Nanobody variants against a SocA-like Panacea domain protein

The target is a bacterial antitoxin SocA-like Panacea domain-containing protein. Its binding site combines hydrophobic and acidic helical surfaces with nearby loops and an extended C-terminal segment.

Target sequence: MEKINSYDYKATDIANWFLCHIDRDAGDSITHLKLQKLLYYAQAWCIVLSGKSLFEDDFEAWSHGPVLPGIYHDYKHFGFEALPSCDCINNIEEEVENILDEVRRVYGEKSAKYLEELTHHEAPWIEARNGLPLEVRCSNIISKENMLRFYSEMLQENEG

Starting nanobody: QLQLVESGGGLVQPGGSLRLSCAASGFTFSKAFMAWVRQPHGKGLEYIATIGISSGRSWYSDSVKGRFTISRDNAKNTLYLQMNSLKPEDTAMYYCARLTLSPSHRLGAYKGQGTQVTVSS

The predicted pose of the binder on its target:
């Protein structure tokens, strides 16, 4: 298996980018659960579009979809409330920022529940669950290779 | 309306070279991720090269790395594929594709009609 190389970002850098770039004046908000899903799709599409992951951290296949445990611990004290804004980080490369913009535009207005349901029907999360019932907790890793394989192959339906 | 028109295919001997072009219209080309994909007869699509919004960011499949070069000219709305050291296994229909994300988490690929490349003695 070929290793997927990584950019040198921290997961918190990408989290802060989303928190900074949501349109709060339009009423948009990001909860902790929604942030986890935005980070997941940002990682997935970065792998697909650039061939590199954003960060080395691995998502785990939790009951409510993919989760970064480190980000979970950073934000769990907010419960279900909207996360506060933060200072925008300005060291994200233009190409990566374009990927993050696309993820924000496509997924950013969707509810956390919608995104959770989406991940539950996709092979990367399903395969990592390895047959465990939804209510059973696990820390099984969602493989970056499965993310690349699944999200790259989805175009076959658009060929007409 | 989005259009991608590939050209430059043809018959070439092994070891030869071809340069494919793709004329793009109907979208903001300079902000689009673009790709070349190919389909050998009777087989599935293979992503062979992708390029970011500038020529400095490119990815290549192992099957073509070192032999093919993807490039773009944003002023002319044109994508290119320079193919060197061609082999019979490079014989395929070659498509230019615009890559997008969709709300259904599908990677959108709007590809043209293709241009045939045949590598044969």
């Amino acid at each position: 298996m070929e290793k997927i190389n990584s950019y040198d970002y921290k997961a918190t850098d990408i989290a802060n980018w989303f928190l900074c770039h949501i349109d709060r004046d339009a009423g948009d908000s990001i909860t902790h659960l929604k942030l986890q899903k935005l980070l997941y799709y940002a990682q997935a599409w970065c792998i697909v579009l650039s061939g590199k992951s954003l960060f080395e951290d691995d998502f785990e296949a939790w009951s409510h979809g993919p989760v970064l445990p480190g980000i979970y611990h950073d934000y769990k004290h907010f419960g279900f409330e909207a996360l506060p804004s933060c200072d925008c980080i300005n060291n994200i490369e233009e190409e990566v920022e374009n990927i993050l913009d696309e993820v924000r535009r496509v997924y950013g207005e969707k509810s956390a529940k919608y995104l959770e349901e989406l991940t539950h029907h996709e092979a990367p999360w399903i395969e990592a669950r390895n047959g465990l019932p939804l209510e059973v907790r696990c820390s099984n890793i969602i493989s970056k290779e499965n993310m690349l394989r699944f999200y790259s192959e989805m175009l076959q339906e658009n060929e007409g | 309306q989005l259009q991608l028109v590939e050209s430059g295919g043809g018959l070439v001997q092994p070891g030869g070279s071809l340069r494919l072009s793709c004329a793009a219209s109907g979208f903001t080309f300079s902000k689009a991720f673009m790709a070349w994909v190919r389909q050998p007869h009777g087989k599935g699509l293979e992503y062979i090269a992708t390029i970011g919004i500038s020529s400095g960011r490119s990815w290549y499949s192992d099957s073509v790395k070192g032999r093919f070069t993807i490039s773009r000219d944003n002023a002319k709305n044109t994508l290119y594929l320079q193919m060197n050291s061609l082999k019979p296994e490079d014989t395929a229909m070659y498509y230019c594709a615009r890559l997008t994300l969709s709300p259904s988490h599908r990677l959108g690929a709007y590809k043209g009609q293709g241009t045939q490349v045949t590598v044969s003695s």

All structures and binding effects here come from computation, not measurement. Residues are numbered sequentially along each chain, not by an antibody scheme. Each variant carries substitutions in the binder and is compared with the reference, the best design so far, beginning with the starting nanobody.

Problem: What does I53F+R57N, in the binding loop CDR2, do to predicted affinity?

Solution: It rises sharply, and this variant becomes the reference. Binder Ile53 only grazes the target, whereas Phe53 lies against target Glu94 and Glu95, with a backbone hydrogen bond to the latter. Position 57 trades a salt bridge with target Glu93 for a hydrogen bond to target Tyr7, and binder Ser54 gains one to target Glu95. Fuller coverage of the helix may explain the gain, though neither substitution is tested alone.

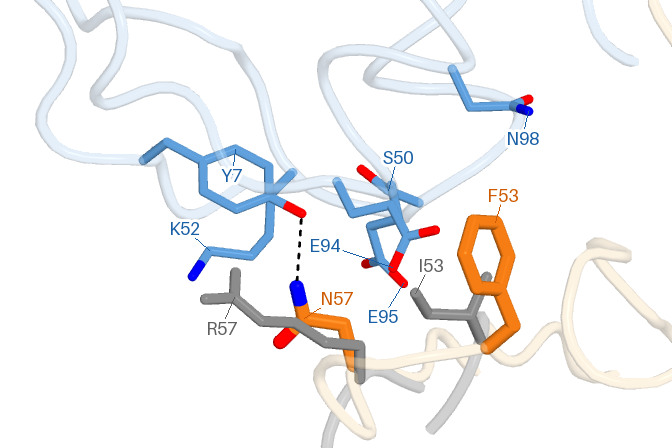
I53F+R57N, with old side chains in gray, new ones in orange and target residues, including Tyr7, Glu94 and Glu95, in blue. The close-ups each come from a single predicted structure, whose polar contacts are dashed; the discussion ignores those that don't recur across predictions.

Problem: How does F33L, in CDR1, compare?

Solution: It ranks far lower. Binder Phe33 rests against target Leu49, Glu95 and Ile99, and the leucine variant cannot be placed reliably on the target. Leucine is also hydrophobic, so this patch probably needs the breadth of an aromatic ring.

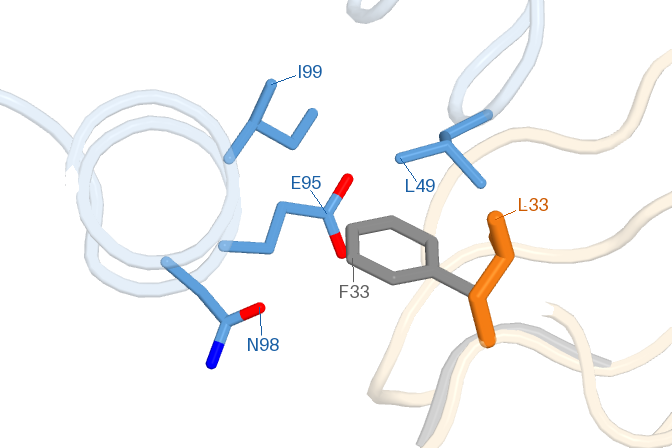
F33L beside target Leu49, Glu95 and Ile99.

Problem: What follows from S55A+L107Q, in CDR2 and CDR3?

Solution: A large predicted loss follows, with no dependable model of the complex. In the reference, binder Ser55 hydrogen-bonds to target Glu95, while binder Leu107 nestles against target Trp45, Val48 and Ser152. Losing the hydroxyl could hurt, as could putting a polar amide on a largely hydrophobic surface.

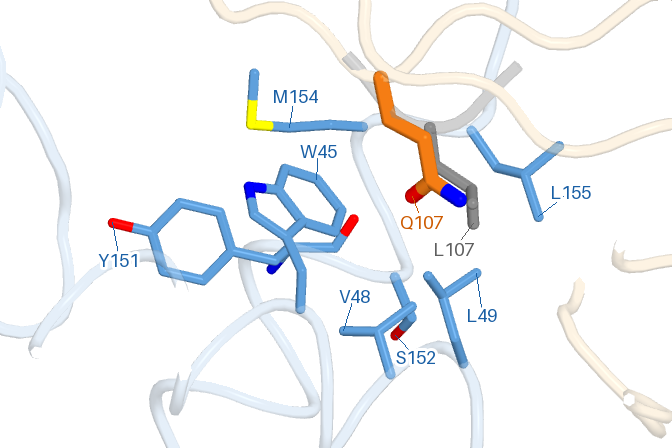
L107Q among target Trp45, Val48 and Ser152.

Problem: Where does G52Y, in CDR2, rank?

Solution: It ranks much lower than the reference. Binder Gly52 just brushes target Glu95, and with tyrosine the binding geometry becomes uncertain. There may be no room for a ring, or the loop may need glycine's backbone freedom.

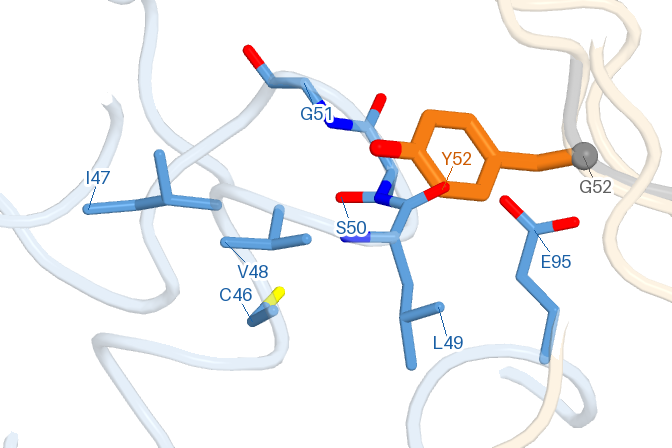
G52Y near target Leu49, Ser50 and Glu95.

Problem: What is the effect of W59L, on the strand leaving CDR2?

Solution: It is predicted to strengthen binding and is carried forward. Binder Trp59 contacts target Leu148; leucine keeps that contact and adds target Glu2 and Gly51, although binder Tyr47 loses touch with target Leu155. The smaller side chain may let the surfaces settle closer together here.

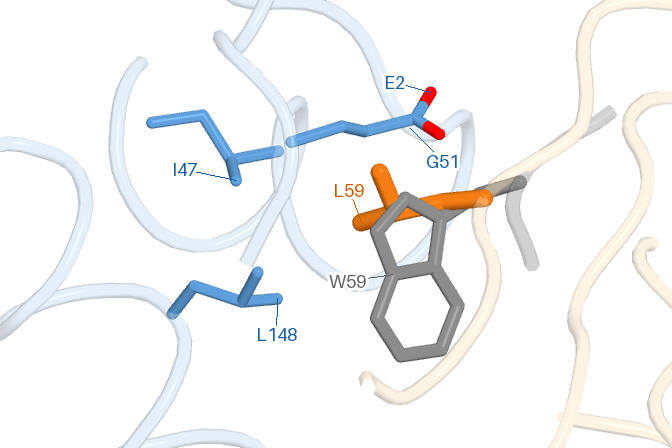
W59L with target Glu2, Gly51 and Leu148.

Problem: How does K31P+L101A, in CDR1 and CDR3, fare?

Solution: Predicted affinity falls steeply, and no trustworthy pose emerges. In the reference, binder Lys31 forms a salt bridge with target Glu94, and binder Leu101 fits among target Trp45, Glu102, Val103 and Val106. Proline removes the charge and alanine most of the hydrophobic bulk, so either could be responsible.

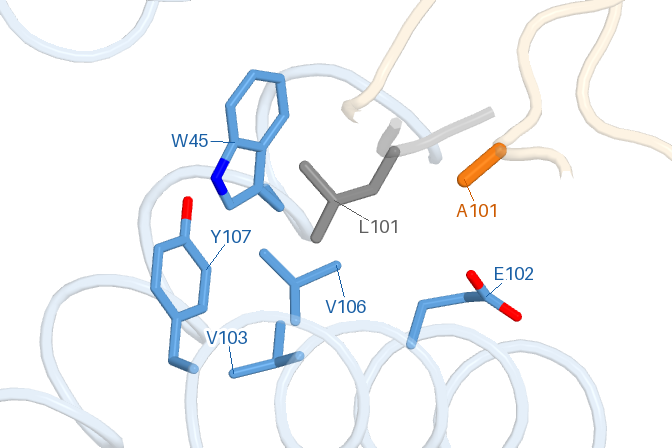
L101A facing target Trp45, Glu102, Val103 and Val106.

Problem: What happens with T50V+L101Y, at the base of CDR2 and in CDR3?

Solution: The pair is predicted to weaken binding greatly, leaving the binder's placement unresolved. Valine lacks the hydroxyl with which binder Thr50 hydrogen-bonds to the backbone of target Leu49. Tyrosine may also be too large for the space binder Leu101 occupies, but the two effects cannot be separated.

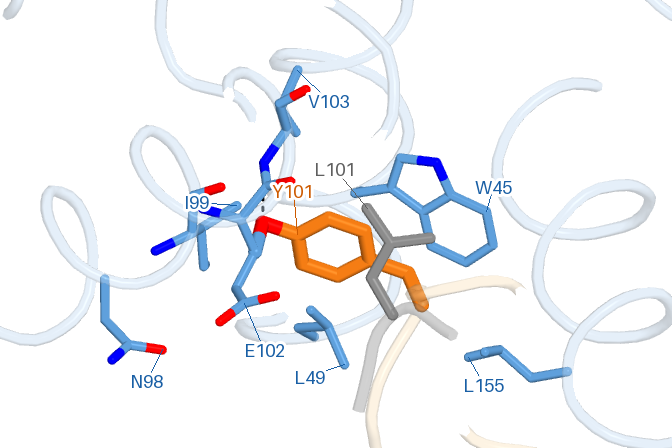
L101Y near target Trp45, Glu102 and Val103.

Problem: How does F33Y+F53Y+P103S, with a substitution in each CDR, compare?

Solution: It ranks higher and becomes the reference. Binder Tyr33 keeps the ring contacts with target Leu49, Glu95 and Ile99 and adds a hydrogen bond to that glutamate's backbone. Binder Tyr53 stays against target Glu95 and hydrogen-bonds to target Asn98. Position 103 only skims target Val106 as either proline or serine, so the new hydroxyls are a plausible but unproven explanation.

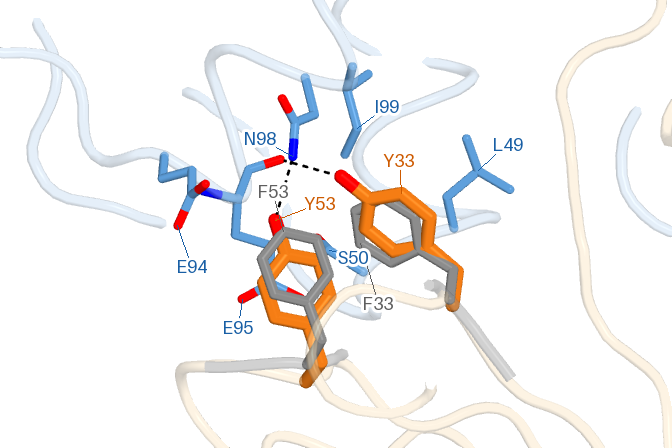
F33Y+F53Y alongside target Leu49, Glu95, Asn98 and Ile99.

Problem: What does Y53K+A109H, in CDR2 and CDR3, do?

Solution: Predicted affinity is far lower. Binder Lys53 loses the hydrogen bond to target Asn98 and forms no salt bridge despite the nearby glutamates, while binder Lys31 loses its packing against target Glu94. Binder His109 retains alanine's backbone bonds to target Gln156 and Asn158 and adds contact with target Leu155 and Glu157. Losing the tyrosine may outweigh those additions, although histidine could carry its own cost.

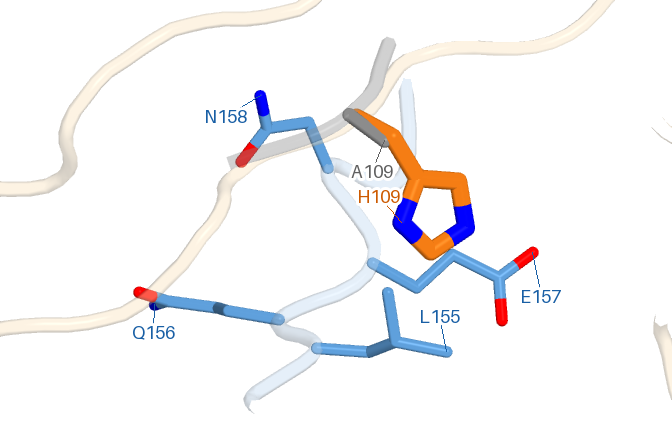
A109H beside target Leu155, Gln156, Glu157 and Asn158.

Problem: Does S104L, in CDR3, change the ranking?

Solution: Yes, the variant ranks far lower. Binder Ser104 hydrogen-bonds to target Gln156, whereas leucine finds no consistent partner. Neighbouring binder His105 also loses its hydrogen bond to target Glu122, suggesting that the serine helps position this part of the loop.

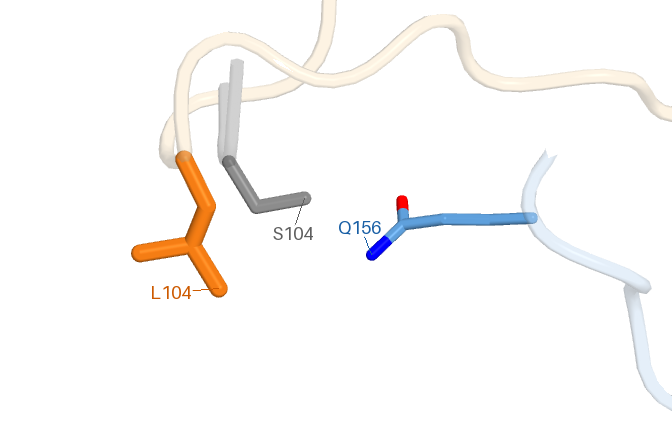
S104L and target Gln156.

Problem: What comes of adding opposite charges to CDR2 with S55R+N57D?

Solution: The result is a predicted gain, and both substitutions join the reference. Binder Arg55 keeps serine's backbone bond to target Glu95 and adds a salt bridge with target Glu93, contact with target Tyr7 and a backbone bond to target Lys52, despite that lysine's like charge. Where binder Asn57 simply touches this lysine, Asp57 also hydrogen-bonds to target Asn5 and pairs backbones with target Ser50. Binder Gly56 and Tyr60 gain backbone bonds too, so the benefit probably comes from a wider polar network.

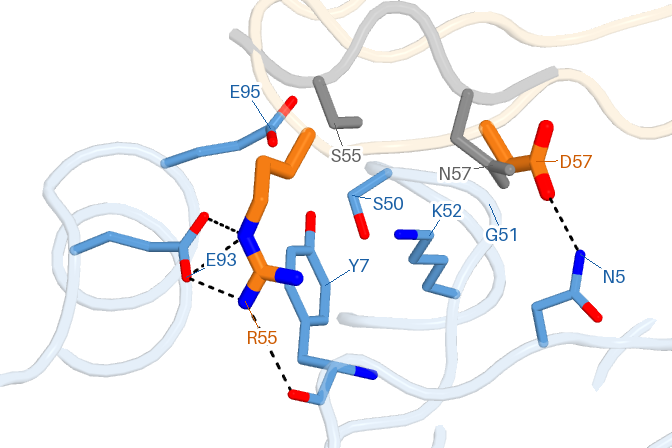
S55R+N57D among target Asn5, Tyr7, Lys52 and Glu93.

Problem: How does Y53H+Y110T, in CDR2 and at the end of CDR3, perform?

Solution: Predicted affinity falls a long way. Binder His53 remains against target Glu95 but lacks the bond to target Asn98, and binder Arg55 and Gly56 lose backbone bonds. Binder Thr110 gives up tyrosine's contacts with target Asn158, Glu159 and Gly160. The loosened CDR2 network is a plausible cause, though this variant alone cannot establish it.

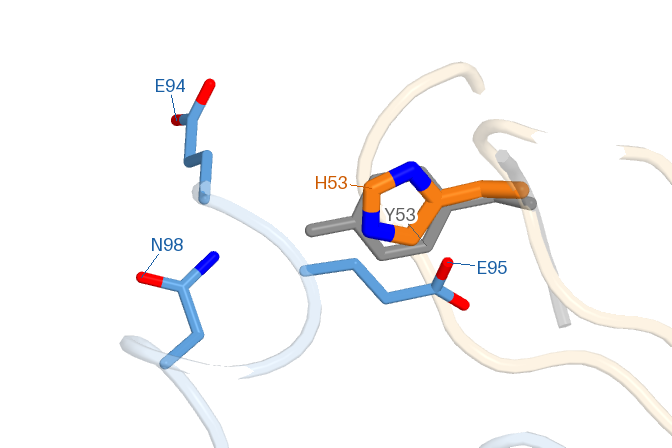
Y53H next to target Glu94, Glu95 and Asn98.

Problem: What is expected of D57N+H105F, in CDR2 and CDR3?

Solution: It is predicted to weaken binding. Position 57 exchanges its bonds to target Asn5 and Ser50 for one to target Tyr7. Binder Phe105 still lies against target Tyr107 and Leu118 and finds new neighbours, but cannot make histidine's hydrogen bonds to target Tyr107 and Glu122. The added packing apparently does not repay the polar contacts lost at the two positions.

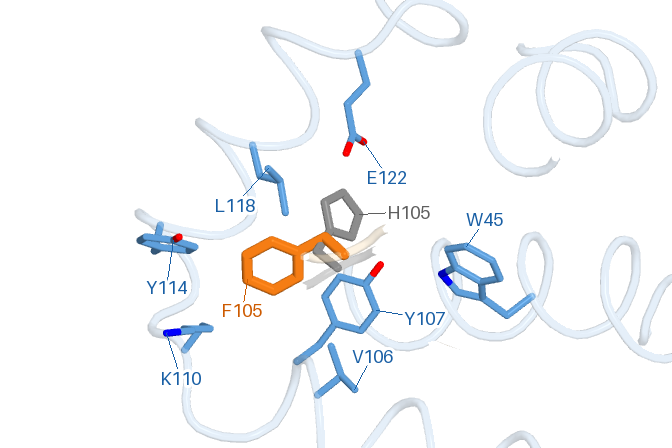
H105F amid target Tyr107, Tyr114, Leu118 and Glu122.

Problem: Where does L99W+L107T, within CDR3, stand?

Solution: It ranks much lower. Binder Trp99 extends leucine's contact with target Leu49 to target Val48 and Leu155. Binder Thr107 keeps its backbone bonds and its contact with target Trp45 but no longer reaches target Val48, Ser152 or Leu155, and binder His105 loses its hydrogen bonds. Threonine may underfill its site, or tryptophan may displace the loop.

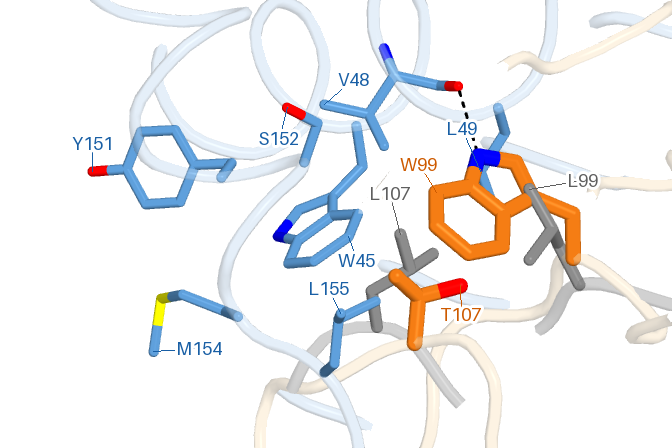
L99W+L107T with target Trp45, Val48, Leu49 and Leu155.

Problem: What results from G52A+S54E+S102G, across CDR2 and CDR3?

Solution: There is a large predicted loss. Binder Ala52 meets target Ser50 more closely than glycine does, and binder Glu54 replaces a neutral serine beside target Glu93, Glu94 and Glu95. Position 102 trades its hydrogen bond to target Gln156 for a backbone bond to target Arg105, while binder Arg55 loses its backbone bonds. Charge repulsion likely contributes, perhaps alongside crowding and altered loop flexibility.

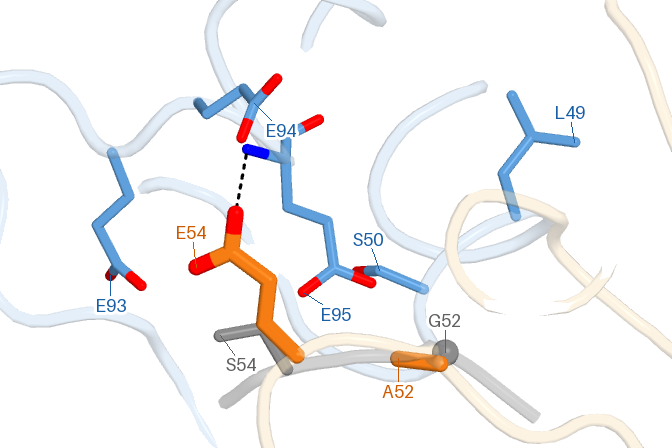
G52A+S54E near target Ser50, Glu93, Glu94 and Glu95.

Problem: How does G108N+Y110N, in CDR3, affect predicted affinity?

Solution: It is essentially unchanged, and the reference stays. Position 108 makes only glancing contact with target Gln156 and Asn158 either way. Binder Asn110 gives up most of tyrosine's contact with the target's tail, and binder Tyr60 loses its backbone bond to target Glu2. Those contacts seem to matter little, which points toward position 53 as the source of the loss in Y53H+Y110T.

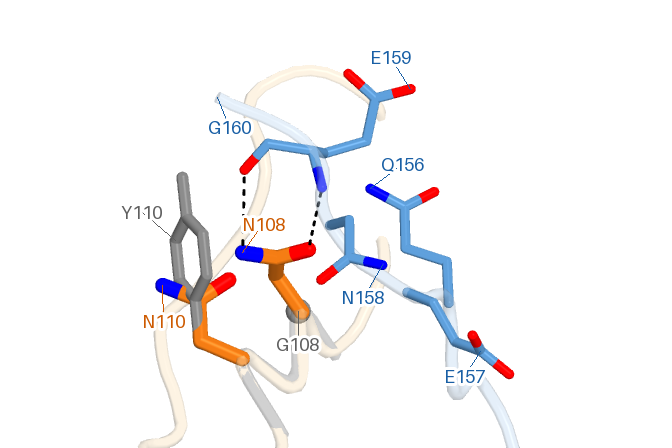
G108N+Y110N along target Gln156 to Gly160.

The best design is the reference established by S55R+N57D. It differs from the start by F33Y+I53Y+S55R+R57D+W59L+P103S, ranks far higher, and has a confidently predicted interface.

Final sequence: QLQLVESGGGLVQPGGSLRLSCAASGFTFSKAYMAWVRQPHGKGLEYIATIGYSRGDSLYSDSVKGRFTISRDNAKNTLYLQMNSLKPEDTAMYYCARLTLSSSHRLGAYKGQGTQVTVSS

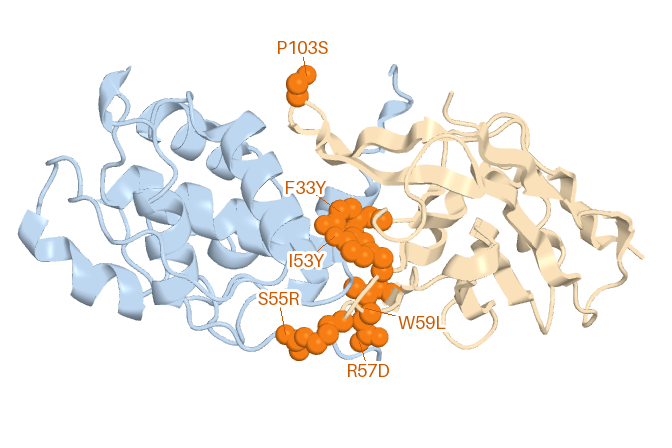
The whole final complex, with the target in pale blue, the binder in pale orange and side chains that differ from the start as orange spheres.

The predictions favor a binder that covers the target's hydrophobic surface around Trp45 with leucines at binder positions 101 and 107, while the CDR3 backbone pairs with target Met154, Gln156 and Asn158. Nearby they favor hydrogen-bonding side chains: binder Ser104 for target Gln156, and binder His105 for target Tyr107 and Glu122. Along the helix bearing target Glu95 and Asn98, they favor aromatic rings, preferably tyrosines, at binder positions 33 and 53. Binder Arg55 and Asp57 extend the polar network, and leucine is preferred to tryptophan at position 59.

Single substitutions in the binder argue against removing the ring at 33, adding bulk at 52 or placing a hydrophobic side chain at 104. Combined substitutions also warn, less specifically, against resizing the CDR3 leucines or making them polar, giving up the hydrogen bonds at 53, 57 and 105, and bringing negative charge up to the target's cluster of glutamates.